# Nanobody design against an osmotic signal transduction-like protein from Thermus

Target sequence: MEERMWIAEEKVSGARLEEICRMAGYTTSVDQDGDLVVHGDALKTLVVVNREKSVIHFACVFSFEPWVPEQDRLLFVNRVNDTTHVLRFSMKVQLPDILVVDYDLPFQGGVLESQIRFVLRLFHQGLPLLIALHGGAGLLR

Starting nanobody (each chain is numbered sequentially): QVQLVESGGGLVQVGGSLRLSCVVSGSRLRTFSGGWYRQAPGKRREMVADIVFYQLIRYAGSVKGRFTISRDNAKKTSYLQMNNVKPEDTGVYYCRLLDDDDYWGQGTQVTVSS

A model of the two together, with the target as the first chain:
Amino acid sequence: MEERMWIAEEKVSGARLEEICRMAGYTTSVDQDGDLVVHGDALKTLVVVNREKSVIHFACVFSFEPWVPEQDRLLFVNRVNDTTHVLRFSMKVQLPDILVVDYDLPFQGGVLESQIRFVLRLFHQGLPLLIALHGGAGLLR
Amino acid sequence: QVQLVESGGGLVQVGGSLRLSCVVSGSRLRTFSGGWYRQAPGKRREMVADIVFYQLIRYAGSVKGRFTISRDNAKKTSYLQMNNVKPEDTGVYYCRLLDDDDYWGQGTQVTVSS
């Protein structure tokens, strides 16, 4: 049978997401909190089903180099957000040398598997290139 | 309600070793980071080591190669292994857990003597 394209809202789960990630060619693991970790060539993505908000949360983190001034970090964040769609960039308030990249994919009413795979490609294939295009290679560890 | 309890502090000779422990209890949401900070008298609290998203391990430059952060998930315990300690390592060591809220332990004193 062909892989199912549509996931009913009530069937969105960590186990189903893990299956989708593995079928797309990613290695996976589960962290201490029970959250799915998706391993790519260059980075890892945390994938969390938030039922209260009806979103699948995708996130990864980077550390700024210790010599990068706060103003340069803020300018980088603004530049990538100004020119990028879908992915959200922010500095963690309580850890201001940490760059957070995330996206919340809504699944209220259901979600397509192709949408999930698209977000995974944005993180694992797109994000390293996007960081390089905006001068991030010298700013991030 | 999350509670963090540090232990393992005390007096240690220059060049010696010490292991700090932090036991985490209570219910929690998703963990963003967990780590160890320290504060010497008259100085600001500084990061010593942390683990962010269970994937990014960071160390202060002054301790890299000498200290190791680790975790035992079954015991809900974080460890800081301190090797080859120096006088500048003297201070109060705090365990920190950051999720939606920012949690700190009460601290454990480490004193490095010659």
């Amino acid at each position: 049978m062909e892989e199912r394209m549509w996931i009913a809202e009530e069937k969105v789960s960590g186990a189903r997401l893990e299956e989708i990630c593995r079928m797309a060619g990613y290695t996976t693991s589960v962290d201490q909190d029970g959250d799915l970790v998706v391993h790519g060539d260059a980075l890892k993505t945390l994938v969390v089903v938030n039922r209260e908000k009806s979103v699948i949360h995708f996130a990864c983190v980077f550390s700024f180099e210790p010599w990068v001034p706060e103003q340069d970090r803020l300018l980088f964040v603004n530049r990538v957000n100004d020119t990028t769609h879908v992915l959200r960039f922010s500095m963690k308030v309580q850890l201001p040398d940490i760059l957070v990249v995330d996206y919340d994919l809504p699944f209220q009413g259901g979600v397509l598997e192709s949408q999930i795979r698209f977000v995974l490609r944005l993180f694992h294939q797109g994000l390293p290139l996007l960081i390089a295009l905006h001068g991030g290679a010298g700013l991030l560890r | 309600q999350v509670q963090l309890v540090e232990s393992g502090g005390g007096l240690v000779q220059v060049g010696g070793s010490l292991r700090l422990s932090c036991v985490v209890s209570g219910s929690r949401l998703r963990t963003f980071s967990g780590g160890w900070y320290r504060q010497a008298p008259g100085k600001r609290r500084e990061m010593v080591a942390d683990i962010v998203f269970y994937q990014l391990i960071r160390y202060a430059g002054s301790v890299k190669g000498r200290f190791t952060i680790s975790r035992d998930n079954a015991k809900k315990t974080s460890y800081l292994q301190m090797n080859n300690v120096k006088p500048e390592d003297t201070g109060v060591y705090y365990c920190r857990l950051l999720d939606d809220d920012d949690y700190w332990g009460q601290g454990t004193q480490v004193t490095v003597s010659s």

All structures and outcomes here are computed predictions, assessed at the binding interface rather than measured.

## Variant 1

What does L98W do in the binder's CDR3?

Result: The modelled interaction gets much weaker. Leu98 rests against the target's Lys92, Gln94 and Leu95, whereas the tryptophan variant has no reliable binding pose. The large ring probably does not fit against this loop.

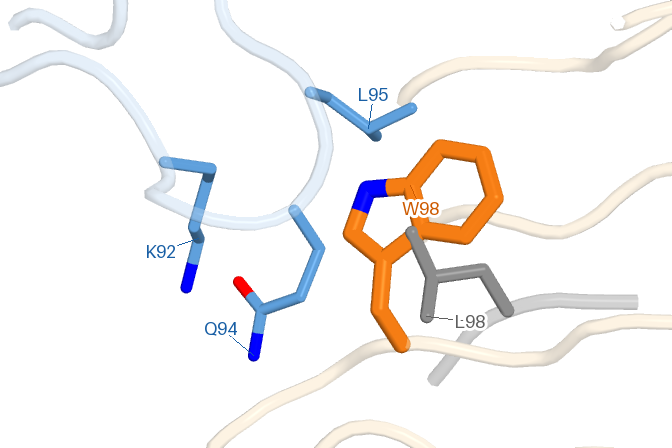
L98W beside target Lys92, Gln94 and Leu95, with the old side chain gray, the new one orange and target residues blue. Here and below, any dashes link polar atoms that lie close in one sampled model; the discussion ignores those that don't recur across predictions.

## Variant 2

How does F53L in CDR2 affect the interface?

Result: The modelled interaction gets stronger, and F53L is kept. Phe53 covers target Leu46, Ala59, Cys60 and Val61, while leucine retains only Leu46 and Val61. Binder Arg28 also loses its salt bridge to target Asp33. These losses do not explain the gain, though leucine may fit the hydrophobic strand surface more comfortably.

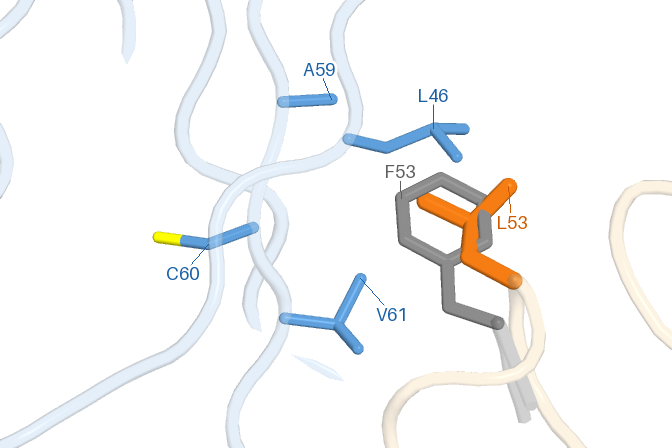
F53L with target Leu46, Ala59, Cys60 and Val61.

## Variant 3

What happens with R58E and Y59N in CDR2, plus D102F in CDR3?

Result: The modelled interaction weakens sharply, and no dependable pose emerges. Binder Arg58 normally forms a salt bridge with target Asp97, hydrogen-bonds to Ser63 and lies against the target's Ile98. Binder Tyr59 and Asp102 only graze the target. Repulsion between Glu58 and target Asp97 is a plausible cause, but is not tested alone.

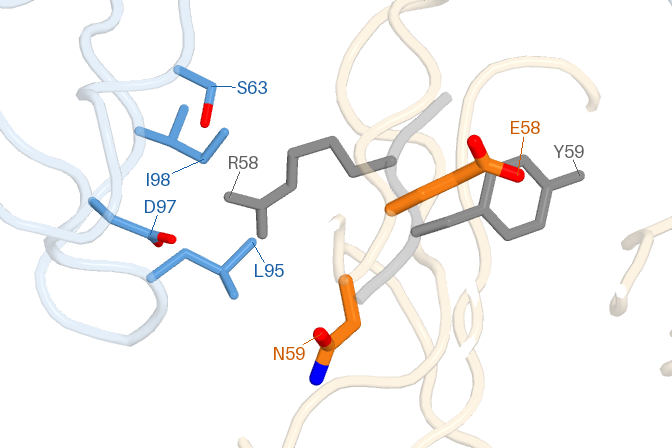
R58E and Y59N, overlaid on the earlier pose, with target Ser63, Leu95, Asp97 and Ile98.

## Variant 4

How does the binder respond to F32E in CDR1, R58F in CDR2 and R96H in CDR3?

Result: The modelled interaction becomes far weaker, with no trustworthy pose. Binder Phe32 ordinarily sits among target Val61, Lys92, Leu95 and Val100, a largely nonpolar setting ill suited to glutamate. The variant also removes the Arg58 salt bridge and the arginine that hydrogen-bonds to the target's Gln94 backbone, Arg96. Any of these could be responsible.

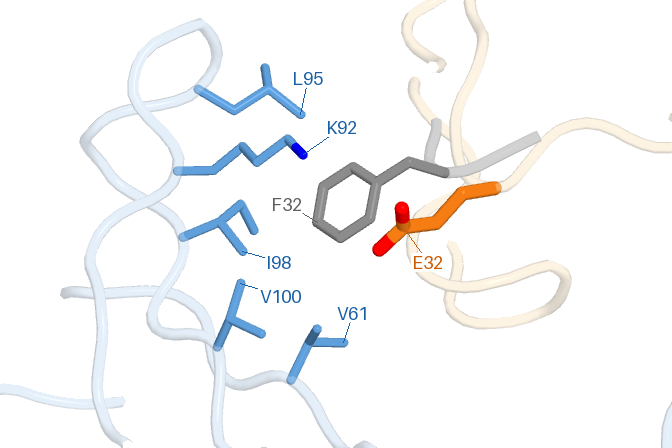
F32E, overlaid on the earlier pose, with target Val61, Lys92, Leu95, Ile98 and Val100.

## Variant 5

What follows from S33A in CDR1 together with L98I in CDR3?

Result: The modelled interaction strengthens, so both substitutions carry forward. Binder Ala33, like serine, only brushes target Leu95. The binder's Ile98 keeps target Gln94 and Leu95 but gives up Lys92, and framework Arg71 gains a hydrogen bond to target Gln32. Compact nonpolar side chains may suit Leu95, although neither substitution can be credited separately.

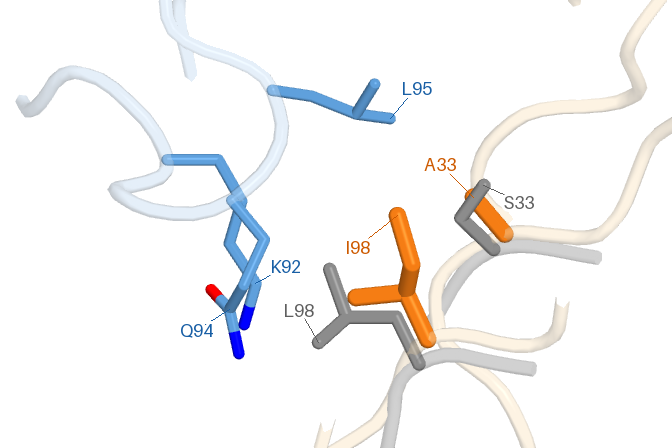
L98I and S33A with target Lys92, Gln94 and Leu95.

## Variant 6

What is the effect of F32N in CDR1 with I98V and D101N in CDR3?

Result: The modelled interaction is much weaker. Binder Asn32 keeps target Lys92 but loses Val61, Ile98 and Val100. Binder Val98 no longer reaches target Leu95, while position 101 stays peripheral. Hydrogen bonds from binder Arg58 and Arg71 also disappear. Shorter side chains probably leave hydrophobic surface uncovered.

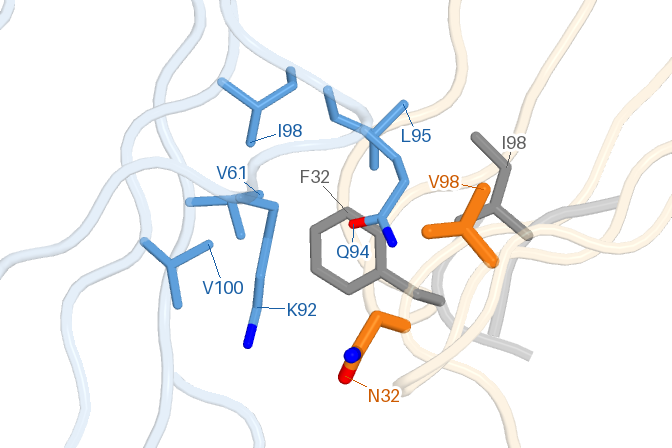
F32N and I98V with target Val61, Lys92, Gln94, Leu95, Ile98 and Val100.

## Variant 7

How do F32V in CDR1 and L53D and Q55I in CDR2 play out?

Result: Together they greatly weaken the modelled interaction. Binder Val32 retains only target Lys92, and binder Asp53 loses Val61 while placing a charge beside Leu46. Binder Ile55 does settle against target Lys44, Leu46, Cys60 and Val61, where glutamine had little contact. The losses at 32 and 53 seem to outweigh that added packing.

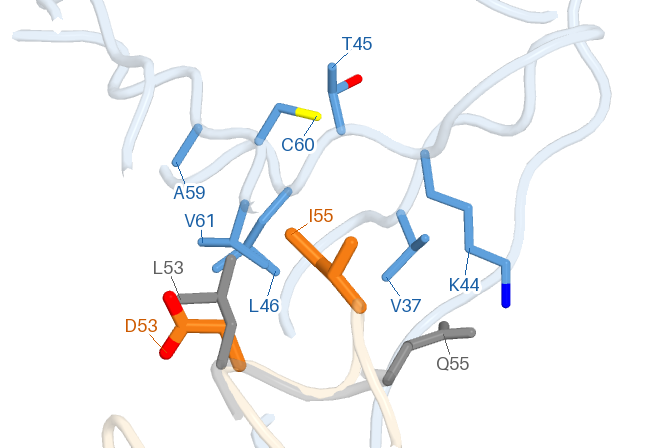
Q55I and L53D with target Val37, Lys44, Leu46, Cys60 and Val61.

## Variant 8

What comes of F32S in CDR1, L56F in CDR2 and D102T in CDR3?

Result: The modelled interaction gets far weaker. Binder Ser32 makes no lasting target contact, and Thr102 draws back from target Gln94. Binder Phe56 keeps target Val61 and adds Ile98, but Arg58 and Arg71 lose hydrogen bonds. Removing the Phe32 ring is a likely contributor, since valine and asparagine also fail to preserve its hydrophobic contacts.

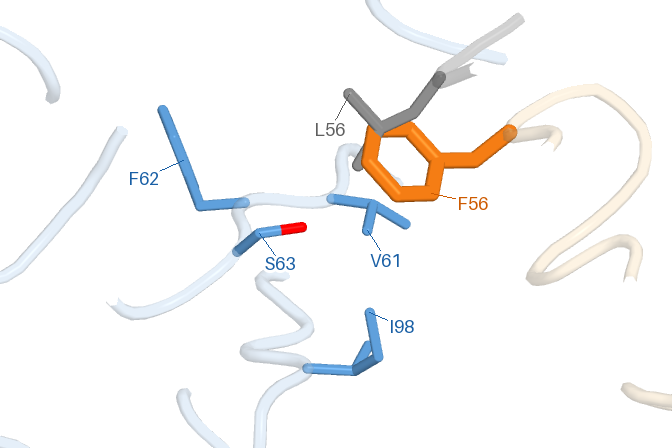
L56F with target Val61, Phe62, Ser63 and Ile98.

## Variant 9

What does D101G in CDR3 do by itself?

Result: The modelled interaction is essentially unchanged, and the best design so far stands. Aspartate and glycine both just skim target Gln94, suggesting that this side chain contributes little. Binder Arg71 loses its hydrogen bond to target Gln32 at no evident cost.

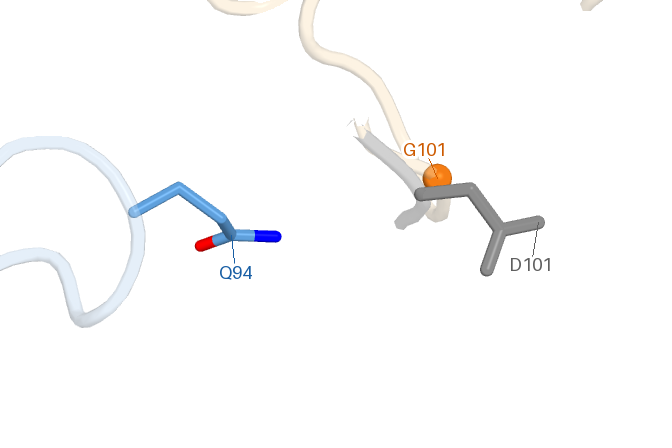
D101G beside target Gln94.

## Variant 10

How does the design fare with R30H in CDR1 and R58S in CDR2?

Result: There is a large drop in the strength of the modelled interaction. Binder His30 leans on target Val48 in place of arginine's salt bridge to Asp35. Binder Ser58 loses target Ser63, Asp97 and Ile98, and only brushes Arg141. Losing both charge pairings probably matters, though their shares cannot be separated.

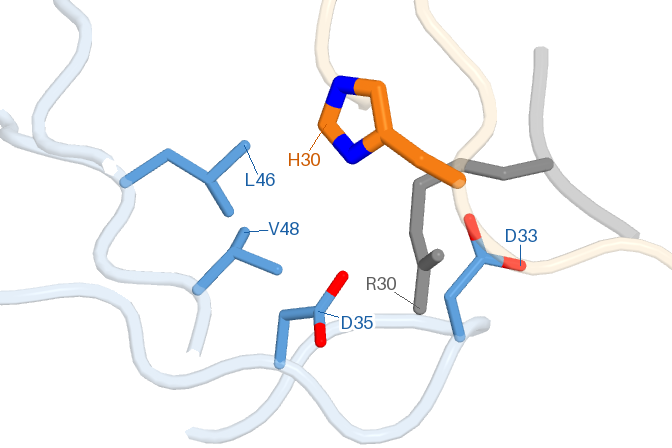
R30H with target Asp33, Asp35, Leu46 and Val48.

## Variant 11

What happens when R58A in CDR2 accompanies I98P in CDR3?

Result: The modelled interaction becomes much weaker, and the pose is uncertain. Alanine cannot reproduce arginine's bonds to target Asp97 and Ser63. Proline may distort the stretch of CDR3 that meets target Gln94 and Leu95. Either could account for the loss.

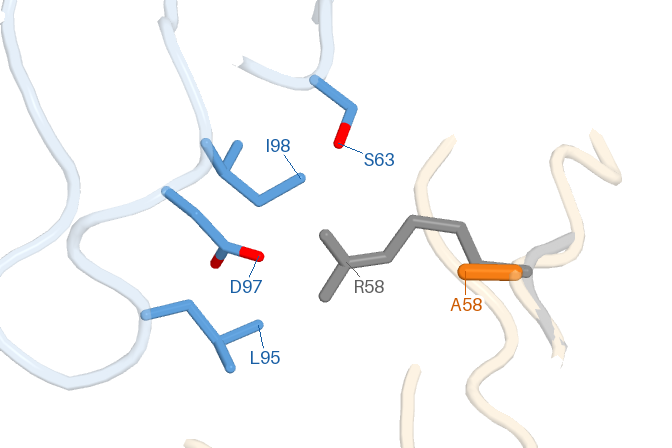
R58A, overlaid on the earlier pose, with target Ser63, Leu95, Asp97 and Ile98.

## Variant 12

What is the consequence of R96P in CDR3?

Result: This substitution alone makes the modelled interaction far weaker, leaving no reliable pose. Binder Arg96 hydrogen-bonds to the backbone of target Gln94. Proline cannot donate a hydrogen bond and also restricts the binder's backbone, so both lost bonding and altered loop shape may contribute.

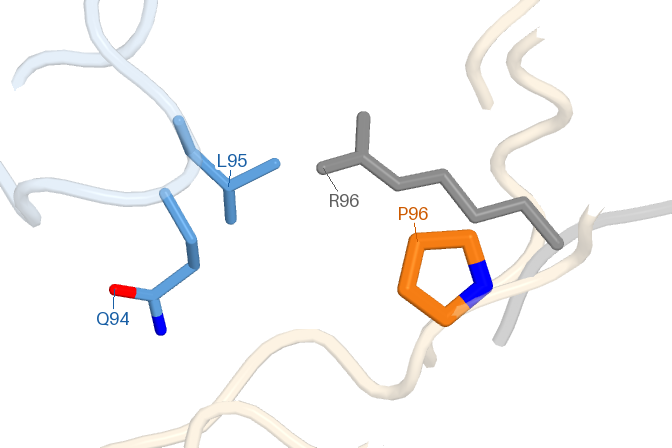
R96P with target Gln94 and Leu95.

## Variant 13

What do T31I in CDR1, Q55I in CDR2 and D101G in CDR3 do together?

Result: The modelled interaction gets stronger, and all three join the best design so far. Binder Gln55 only skims target Val37 and Lys44, but isoleucine nestles against both, plus Cys60 and Val61. Binder Ile31 gains a faint contact with target Asp33, Gly101 remains peripheral, and framework Arg71 and Asn73 rearrange their hydrogen bonds to target Gln32.

The added hydrophobic packing at 55 is the likeliest explanation, though it is not isolated. Unlike in variant 7, Ile55 here has binder Phe32 and Leu53 alongside it.

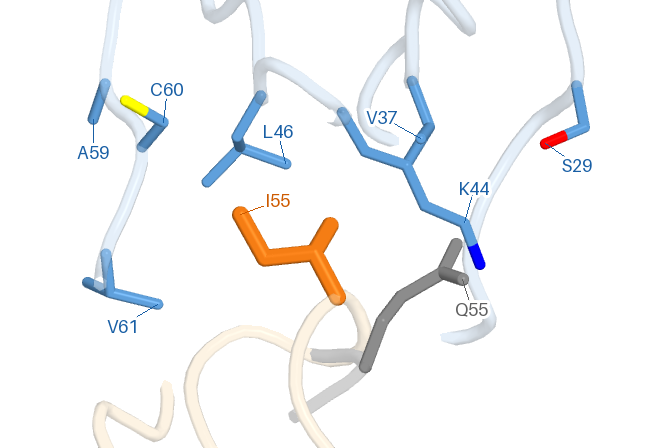
Q55I with target Val37, Lys44, Leu46, Cys60 and Val61.

## Variant 14

How do L53I and R58S in CDR2 combine with D100R in CDR3?

Result: The modelled interaction weakens greatly, and no convincing pose forms. Binder Leu53 had covered target Leu46 and Val61, while Asp100 had only grazed Gln94. Losing Arg58's pairing with target Asp97 is a recurring suspect, so this variant says little about isoleucine at 53.

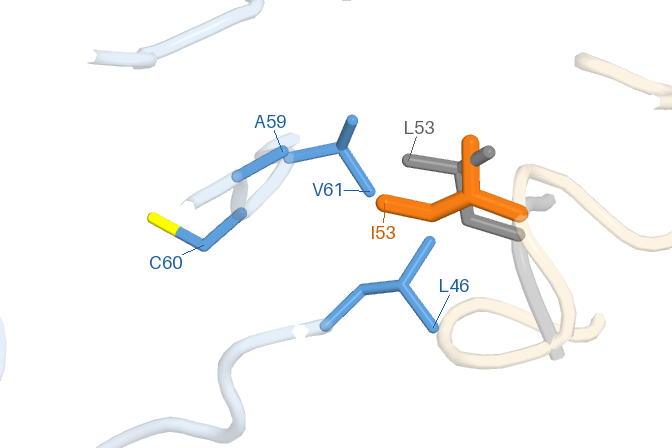
L53I with target Leu46, Ala59, Cys60 and Val61.

## Variant 15

What effect do R96K and D99Y have in CDR3?

Result: The modelled interaction gets weaker. Binder Lys96 keeps the positive charge but loses the hydrogen bond to target Gln94, and position 99 remains marginal. Elsewhere, binder Arg30 gains a salt bridge to target Asp33, while Phe32 slips off Val61. Arginine's reach and bonding geometry may matter more at 96 than charge alone.

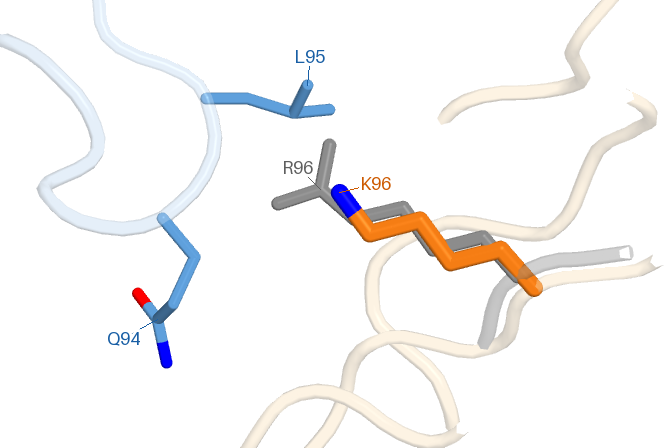
R96K with target Gln94 and Leu95.

## Variant 16

What does I98K do in the binder's CDR3?

Result: A much weaker modelled interaction follows, without a dependable pose. The binder's Ile98 had rested on target Gln94 and Leu95. Lysine brings a positive charge near nonpolar Leu95 and the like-charged Lys92, which is probably unfavorable. Along with L98W, this suggests that both size and polarity matter here.

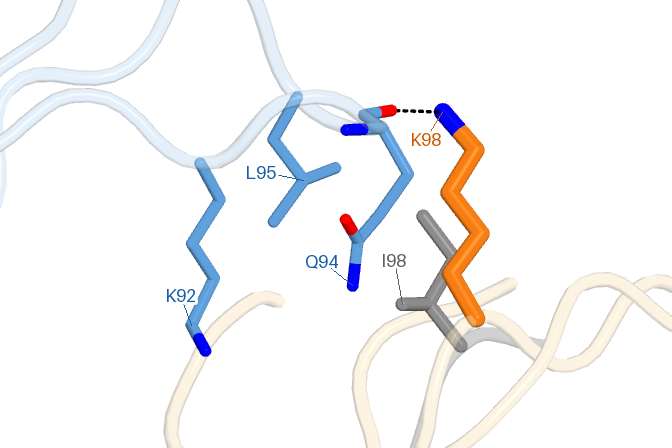
I98K with target Lys92, Gln94 and Leu95.

## Variant 17

How does Y54T in CDR2 compare?

Result: The modelled interaction stays about level, and Tyr54 is retained. Tyrosine spans target Asp31, Gln32 and Asp33, whereas threonine contacts only Asp31 but hydrogen-bonds to it. Binder Arg30 gains a salt bridge to target Asp33 and Ile55 reaches Leu46, while Phe32 loses Val61. These changes appear to balance.

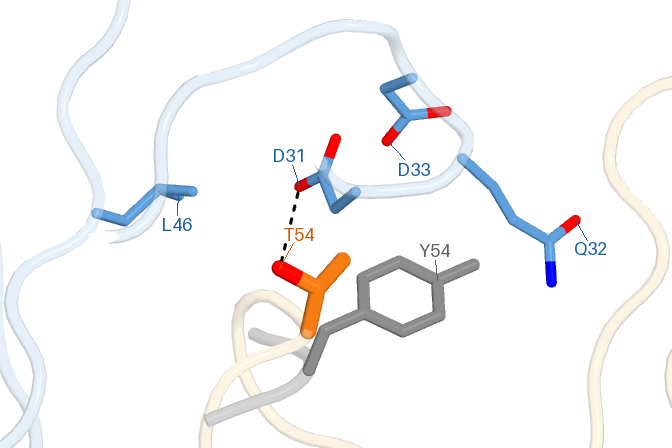
Y54T with target Asp31, Gln32, Asp33 and Leu46.

## Variant 18

What happens with A33K in CDR1 and V52F in CDR2?

Result: The modelled interaction gets far weaker, and the pose becomes unreliable. Binder Ala33 had sat just at the edge of target Leu95, and Val52 against target Val61 and Ile98. Both replacements are bulkier and may crowd the interface, but neither is tested alone.

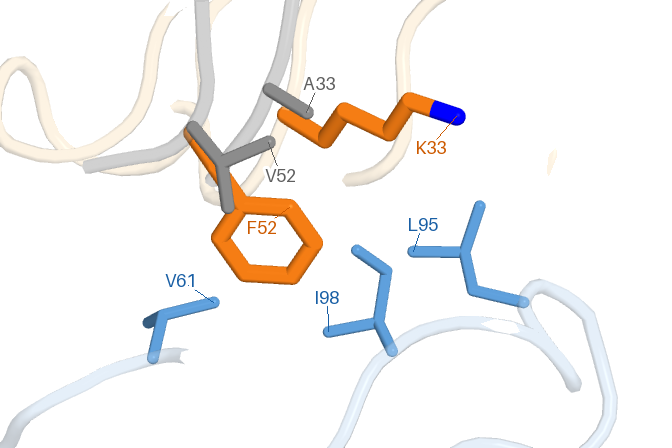
V52F and A33K with target Val61, Leu95 and Ile98.

## What the predictions favor

The best design overall is variant 13, which carries T31I, S33A, F53L, Q55I, L98I and D101G. Its modelled interaction is much stronger than the starting nanobody's, and its interface is predicted with confidence.

Final sequence: QVQLVESGGGLVQVGGSLRLSCVVSGSRLRIFAGGWYRQAPGKRREMVADIVLYILIRYAGSVKGRFTISRDNAKKTSYLQMNNVKPEDTGVYYCRLIDDGDYWGQGTQVTVSS

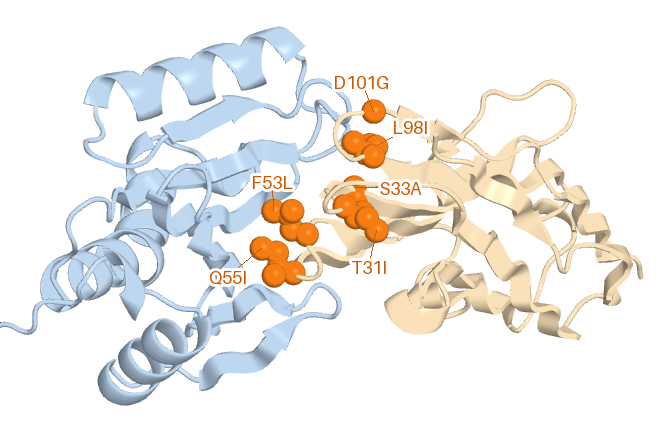
The whole final complex, with the target pale blue, the binder pale orange and side chains that differ from the start as orange spheres.

The predictions favor hydrophobic coverage of the target's strands around Val61, supplied by an aromatic ring at binder position 32 and aliphatic side chains at 52, 53, 55 and 56. Against the target's Gln94–Leu95 loop, they favor isoleucine or leucine at binder position 98.

Around this core, binder Arg30 pairs with target Asp35, Arg58 with Asp97 and Ser63, and Arg96 with the Gln94 backbone. Framework Arg71 and Asn73 meet target Gln32. Binder position 54 tolerates tyrosine or threonine, and 101 tolerates glycine.

The clearest things to avoid are tryptophan or lysine at binder position 98 and proline at 96. Evidence from combined substitutions also argues against replacing Phe32 or Arg58, putting a charge at 53, or enlarging 33 and 52 together.